Minibinder variants against a Photobacterium galatheae globin

Target, the globin or possibly one domain of it: MIFGIFAVVIPREQDISGIVSLDSQDYSSGENRMRAVGGEVGIGLLADAFCNALDAFSEAKIIRQKYPEDLSEFRSSLISFLTIWMTGETPLYSKSNGRRYLSASPKRLRLNGAENQAWLNCMQYALDAQPYDEVFKRYVMVQLTLAAEMMRHPSN

Starting binder, 68 residues: SSIEEIEKKEEELVEEFMKENDVTPEETKMIRRMQRKLNEFRRENGEISEEAVLVLLRLVLYLYRIFF

Predicted structure:
Amino acid sequence: MIFGIFAVVIPREQDISGIVSLDSQDYSSGENRMRAVGGEVGIGLLADAFCNALDAFSEAKIIRQKYPEDLSEFRSSLISFLTIWMTGETPLYSKSNGRRYLSASPKRLRLNGAENQAWLNCMQYALDAQPYDEVFKRYVMVQLTLAAEMMRHPSN
Amino acid sequence: SSIEEIEKKEEELVEEFMKENDVTPEETKMIRRMQRKLNEFRRENGEISEEAVLVLLRLVLYLYRIFF
């Protein structure tokens, strides 16, 4: 019964263990993540596909309406996020006073379970539009699902 | 004991991460929830590498900062 209500795959420790244990494609390494995502060009293509999904999917409308009609600043924020994640490097902009991507984003997305799932579904679509190995795509989705669960806990 | 040593090393890792990224009190609460989930994972599945912990910390922090 509980599994039938969750369309969202909630990460289990087994899923996390598989990601941590992978030998030849250890995604704890930023070099491996950047190679797997296709570098800066690949990150751009992934961000484009995500933005296309936001515009195209009826189930995404509940989160799309929270962003401006022009997604260019959202796209820049997504690229910045993906770059920080894939490289593992602290961005120089985090030490500056004028962080443009923070000013362009909605001031804190407060997503419920359905909205969180819509966001994750857009990412799944974006990954599936790329020539990525299934192992890498699963790594990305498990990590994002876990991260979203960790942020959702503040009394909601 | 080795459990106490693991927890001490992780706490040092997390504190260094929070200093390097100018983590706020609100963000600290989120990171402490993550630590509790990681401890549960360790009890059931064994060690998580320091590199994997840092990747998760960075992912959670910057996903929060940019989108949440």

The site was a largely hydrophobic surface formed by the target's Phe81, Ile84 and Trp85 and a helical stretch from Gln143 to Met151, bordered by loops. The binder laid its third helix along this surface, with its second helix beside the target's Met150. All structures were computed, and every change in binding is a prediction for the modeled interface, not a measurement. Each variant edited the baseline, the best binder up to that point.

Variant 1. Put simply, changing asparagine 45 to lysine and tyrosine 62 to leucine was predicted to make the binder stick more tightly. Tyr62, on the third helix, had rested on the target's Ile84 and Pro91. In a shifted pose, Leu62 met Phe81, Ile84 and Trp85, a nonpolar patch that may suit a smaller side chain without a hydroxyl. Position 45 had no steady contact before or after, but neither edit was tested alone. Both entered the baseline.

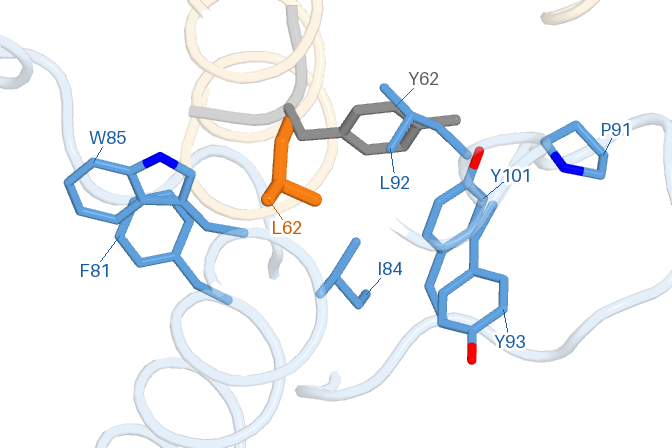
Tyrosine 62 to leucine near the target's Phe81, Ile84 and Trp85, with the old side chain gray, the new one orange and target residues blue. The close-ups each come from a single predicted structure, whose polar contacts are dashed; some don't hold up in repeat predictions, and the text doesn't count them.

Variant 2. Predicted binding after changing leucine 13 to glutamine and arginine 58 to asparagine was far weaker. Arg58 had reached from the third helix to the target's loop residue Thr90, whereas the shorter Asn58 only grazed Ile84. The binder moved, and its Lys37 lost a salt bridge to the target's Glu149. Position 13 made no steady contact either way, though a polar residue there could have unsettled the first helix.

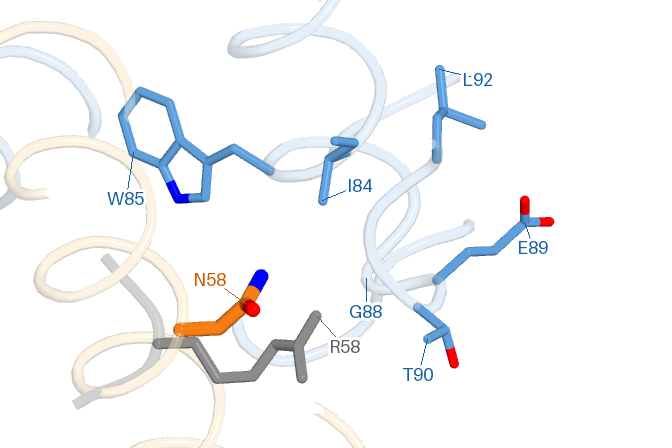
Arginine 58 to asparagine beside the target's Ile84, Gly88 and Thr90.

Variant 3. The modeled complex suggested that changing methionine 30 to arginine greatly loosened binding. Met30, on the second helix, had leaned on the target's Met151. Arg30 kept that contact, hydrogen-bonded to the same residue's backbone and reached His153. However, the pose shifted and the binder's Phe67 left the target's Ser77 and Leu78, so the local gains may have cost a better fit elsewhere.

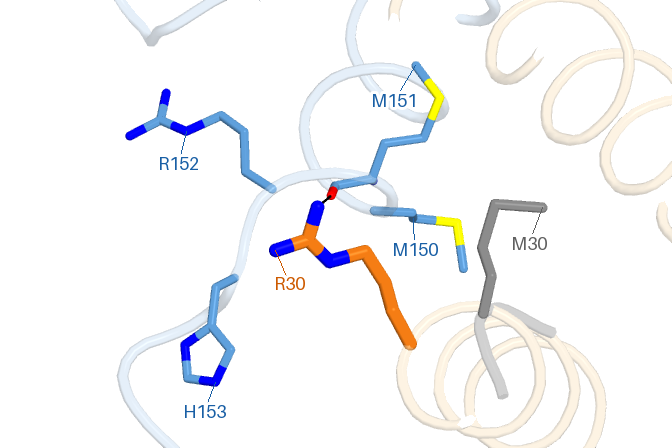
Methionine 30 to arginine beside the target's Met151 and His153.

Variant 4. Changing leucine 59 to isoleucine and leucine 63 to isoleucine was predicted to leave the binder sticking about as before. On the third helix, Ile59 kept the target's Phe81, Trp85 and Gln143 but lost Leu144 and Ala147, while position 63 held on to Phe81 and Met151. Preserving size and hydrophobicity apparently sufficed. The baseline kept both leucines.

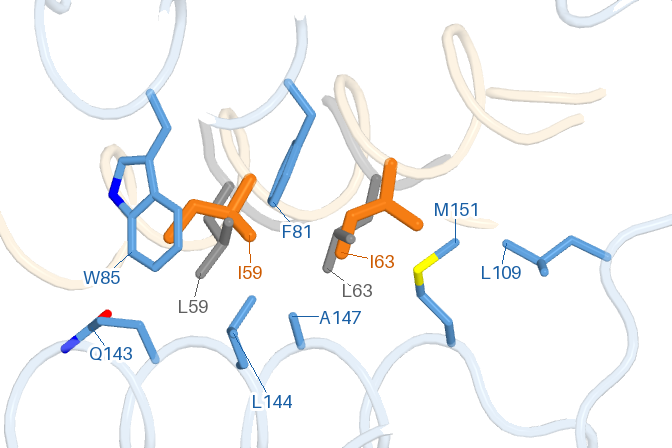
Leucine 59 to isoleucine and leucine 63 to isoleucine among the target's Phe81, Trp85, Ala147 and Met151.

Variant 5. Binding after changing leucine 56 to phenylalanine and leucine 61 to glutamine was predicted to be much weaker. Like the leucine before it, Phe56 touched the target's Leu146, Ala147 and Met150, and it added Ile19. Position 61, also on the third helix, gained a contact with the target's Leu102. But the pose changed, breaking the salt bridge from the binder's Lys37. Either the bulkier ring or the polar glutamine could have been responsible.

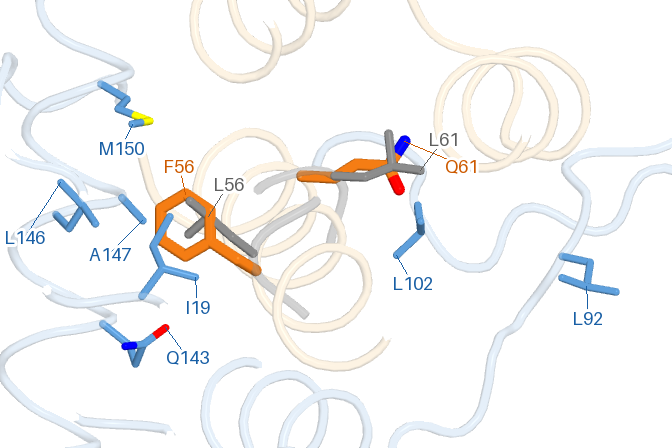
Leucine 56 to phenylalanine and leucine 61 to glutamine near the target's Leu102, Leu146 and Met150.

Variant 6. The model suggested that changing leucine 59 to alanine loosened binding sharply. Leu59 had sat among the target's Phe81, Trp85, Gln143, Leu144 and Ala147. Alanine reached only Trp85, and the binder shifted. A methyl group was probably too small to fill this hydrophobic pocket.

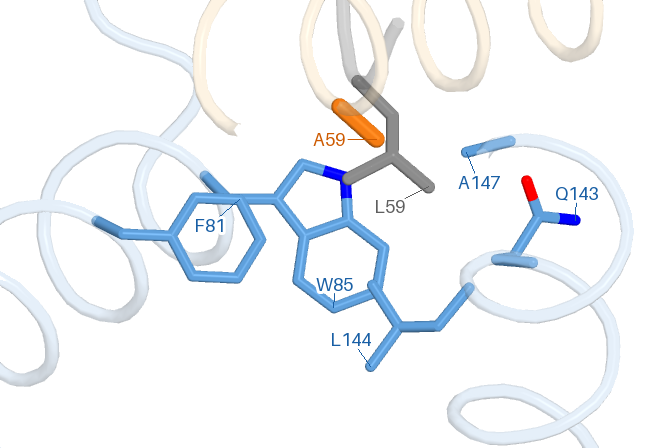
Leucine 59 to alanine among the target's Phe81, Trp85, Gln143, Leu144 and Ala147.

Variant 7. Put simply, changing leucine 56 to glutamine and leucine 63 to isoleucine was predicted to make the binder stick far less tightly. As the pose moved, Gln56 kept the target's Leu146 but gave up Ala147 and Met150. Ile63 retained the leucine's partners and had been tolerated in variant 4. The likelier cause was therefore the polar amide placed against a nonpolar surface.

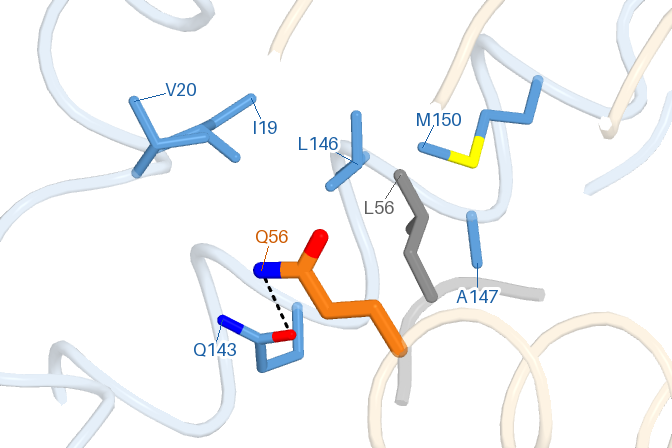
Leucine 56 to glutamine beside the target's Leu146, Ala147 and Met150.

Variant 8. Computed binding after changing arginine 65 to histidine was far weaker. Arg65, late in the third helix, had only brushed the target's loop from Leu92 to Ser94. His65 hydrogen-bonded to the target's Arg99 and touched Leu102, but the binder's Ile66 and Phe67 both lost the target's Ser77. As in variant 3, a new hydrogen bond seemed a poor trade for displacing this helix end.

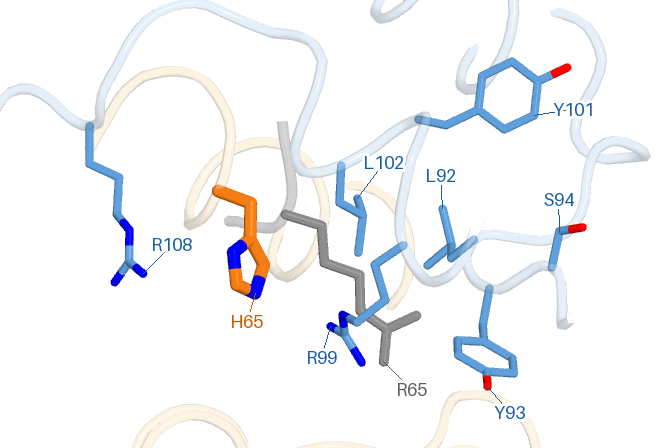
Arginine 65 to histidine near the target's Leu92, Arg99 and Leu102.

Variant 9. The modeled complex indicated that changing leucine 38 to arginine and glutamate 47 to aspartate loosened binding. Leu38, on the second helix, had covered the target's Met150. In an altered pose, Arg38 merely skimmed Ile5 and Phe6. Loop position 47 had no steady contact in either form, so the lost hydrophobic packing was a plausible, though untested, cause.

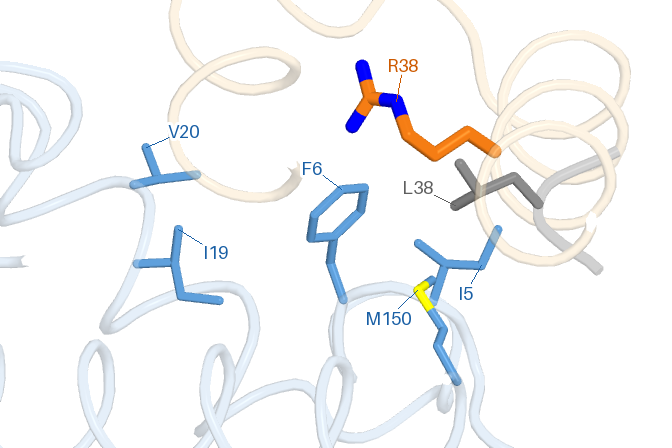
Leucine 38 to arginine near the target's Ile5, Phe6 and Met150.

Variant 10. Changing phenylalanine 41 to leucine and phenylalanine 68 to lysine was predicted to leave the binder sticking about as tightly. Position 41, on the second helix, traded the target's Met150 for Ile16. The terminal Phe68 had lain against the target's Leu109 and Met151, while Lys68 hardly reached Pro106. The pose shifted too, and the contacts did not explain why these losses cost so little. Neither edit was kept.

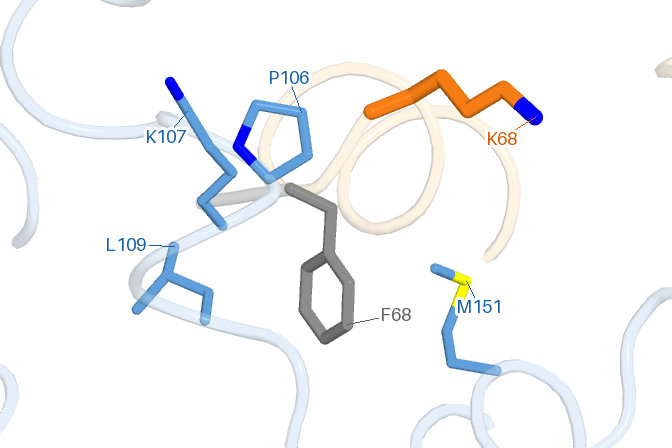
Phenylalanine 68 to lysine near the target's Pro106, Leu109 and Met151.

Variant 11. Predicted binding after changing leucine 59 to glutamate was far weaker. The binder could not be placed reliably, so its new contacts were unknown. Burying a carboxylate where leucine had met the target's Phe81, Trp85 and Leu144 would probably mean shedding water with little compensation.

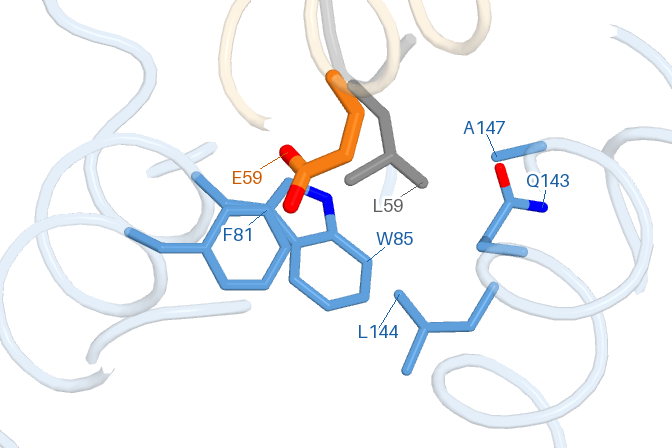
Leucine 59 to glutamate, laid onto the earlier design's pose, near the target's Phe81, Trp85 and Leu144.

Variant 12. The model suggested that changing asparagine 21 to methionine and isoleucine 66 to tyrosine tightened binding. Asn21, on the first helix, had skirted the target's loop around Leu92, whereas Met21 settled against Leu102. Tyr66 kept isoleucine's contacts with the target's Ser77, Ser80 and Phe81 and added a hydrogen bond to Ser80, which may reflect how well a ring with a hydroxyl suits this partly polar patch. The pose shifted, and the credit could not be divided. Both edits joined the baseline.

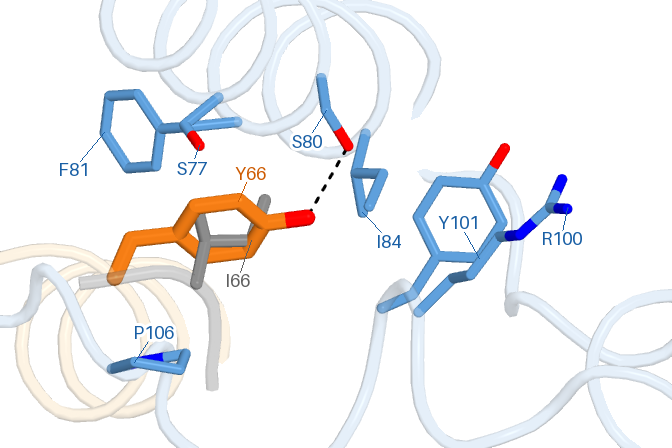
Isoleucine 66 to tyrosine beside the target's Ser77, Ser80 and Phe81.

Variant 13. Put simply, changing leucine 59 to lysine and leucine 62 to methionine was predicted to make the binder stick much less tightly. No dependable pose emerged. Both leucines had pressed on the target's Phe81 and Trp85. Given variant 11, the charge at 59 was the stronger suspect, though methionine 62 was never tried alone.

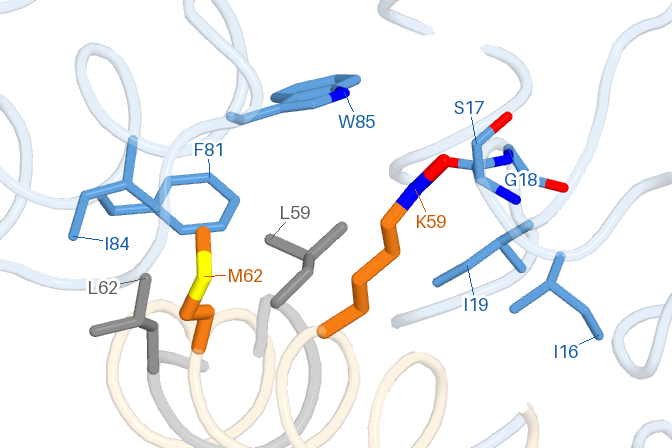
Leucine 59 to lysine and leucine 62 to methionine, with the target's Phe81, Ile84 and Trp85.

Variant 14. Binding after changing methionine 34 to serine was predicted to be stronger. Both side chains touched the target's Met150 from the second helix. Elsewhere, the binder's Leu63 gained the target's Ala147, and its Ile48 lost the target's Val20. A smaller residue may have eased crowding, but the contacts offered little explanation. Ser34 was carried into the baseline.

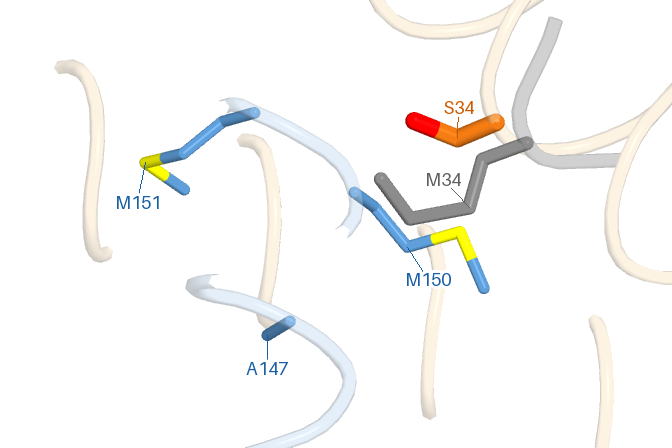
Methionine 34 to serine near the target's Ala147, Met150 and Met151.

Variant 15. The model indicated that changing glutamate 20 to arginine and leucine 59 to tyrosine greatly loosened binding, and it gave no trustworthy placement. Glu20, on the first helix, had lacked a steady contact. Tyrosine was probably too large for the pocket by the target's Phe81 and Trp85, although the charge reversal at 20 could have contributed.

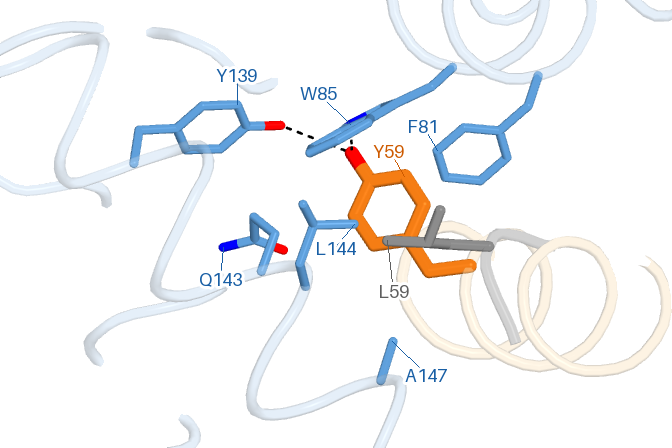
Leucine 59 to tyrosine with the target's Phe81, Trp85, Tyr139 and Gln143.

Variant 16. Changing aspartate 22 to glutamate and leucine 38 to glutamine was predicted to make the binder stick far less tightly. Loop position 22 made no steady contact before or after, and Gln38 still touched the target's Met150, so the contacts did not account for the drop. As in variant 9, a polar residue may have been a poor partner for that methionine, but again a second edit was present.

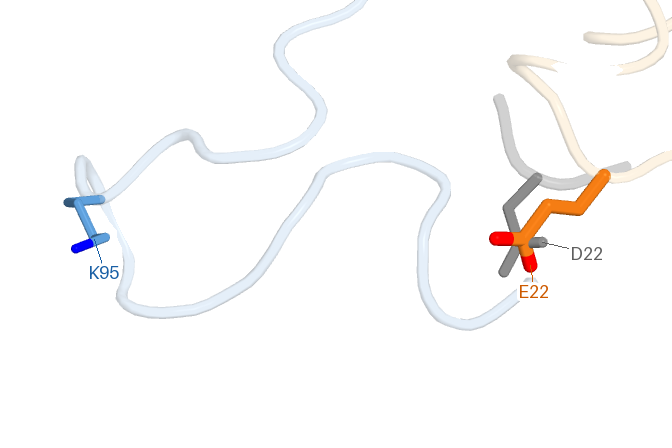
Aspartate 22 to glutamate, shown with the target's Lys95.

Variant 17. Predicted binding after changing valine 60 to glutamine was weaker. From the third helix, both residues touched the target's Ala147, Met150 and Met151, all nonpolar side chains that probably suited valine better than an amide. The binder's Tyr66 also lost its hydrogen bond to the target's Ser80.

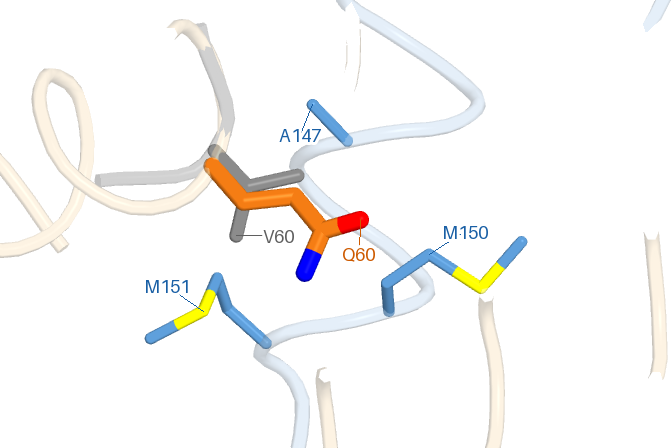
Valine 60 to glutamine against the target's Ala147, Met150 and Met151.

Variant 18. The modeled complex suggested that changing aspartate 22 to glycine and glutamate 47 to glycine tightened binding. Both positions lay in loops. Gly22 came into light contact with the target's Arg100, and position 47 lost its faint contact with Val20. In the new pose, the binder's Leu13 and Phe17 met the target's Leu92, and its Glu20 met the target's Tyr93. More flexible loops may have let the first helix settle there, though neither glycine was tested alone. Both were kept.

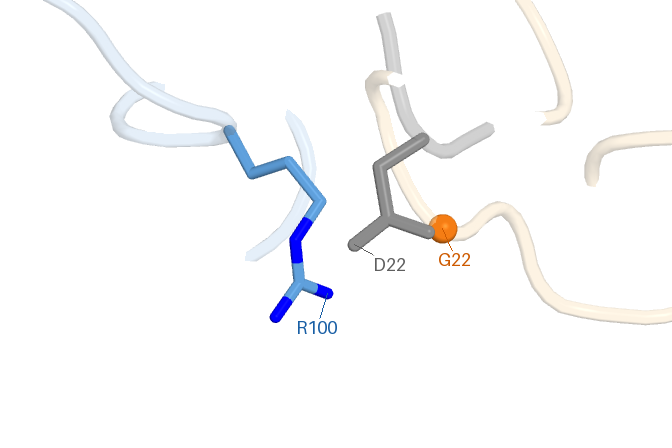
Aspartate 22 to glycine near the target's Arg100, with the old binder laid onto the new pose.

Variant 18 was the best design overall, with a confidently modeled interface and far stronger predicted binding than the start. It carried Met21, Gly22, Ser34, Lys45, Gly47, Leu62 and Tyr66.

Final binder: SSIEEIEKKEEELVEEFMKEMGVTPEETKMIRRSQRKLNEFRREKGGISEEAVLVLLRLVLLLYRYFF

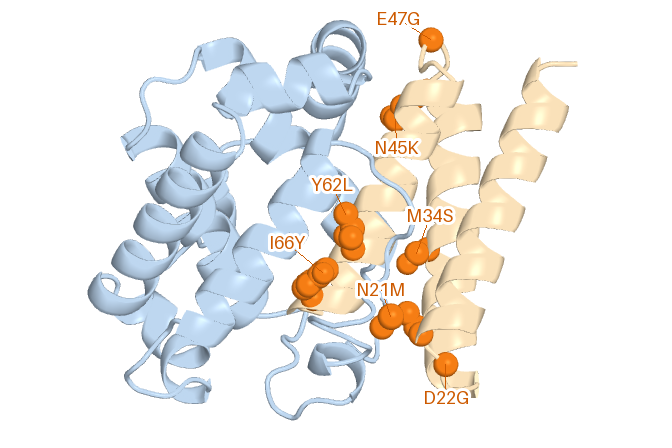
The whole final complex, with the target pale blue, the binder pale orange and side chains that differ from the start as orange spheres.

Overall, the predictions favored a third helix with a closely fitted hydrophobic face. Binder position 59 needed a leucine-sized nonpolar side chain between the target's Phe81, Trp85 and Leu144; small, charged and aromatic replacements all appeared in much poorer variants. Leu62 and either leucine or isoleucine at 63 suited the same patch. The binder's Leu38, Leu56 and Val60 covered the target's Leu146 to Met151 stretch, and Phe67, never edited, lay against the target's Phe74, Leu78, Phe81 and Trp119.

Around that core, the predictions favored Met30, a small serine at 34, and long arginines at 58 and 65, which finally hydrogen-bonded to the backbone of the target's Gly88 to Asn97 loop. Met21, Tyr66 and the loop glycines were supported only as parts of paired edits. The changes to avoid were polar or charged groups on the hydrophobic face, a poor size match at 59, and new hydrogen bonds that came at the cost of the third helix's packing.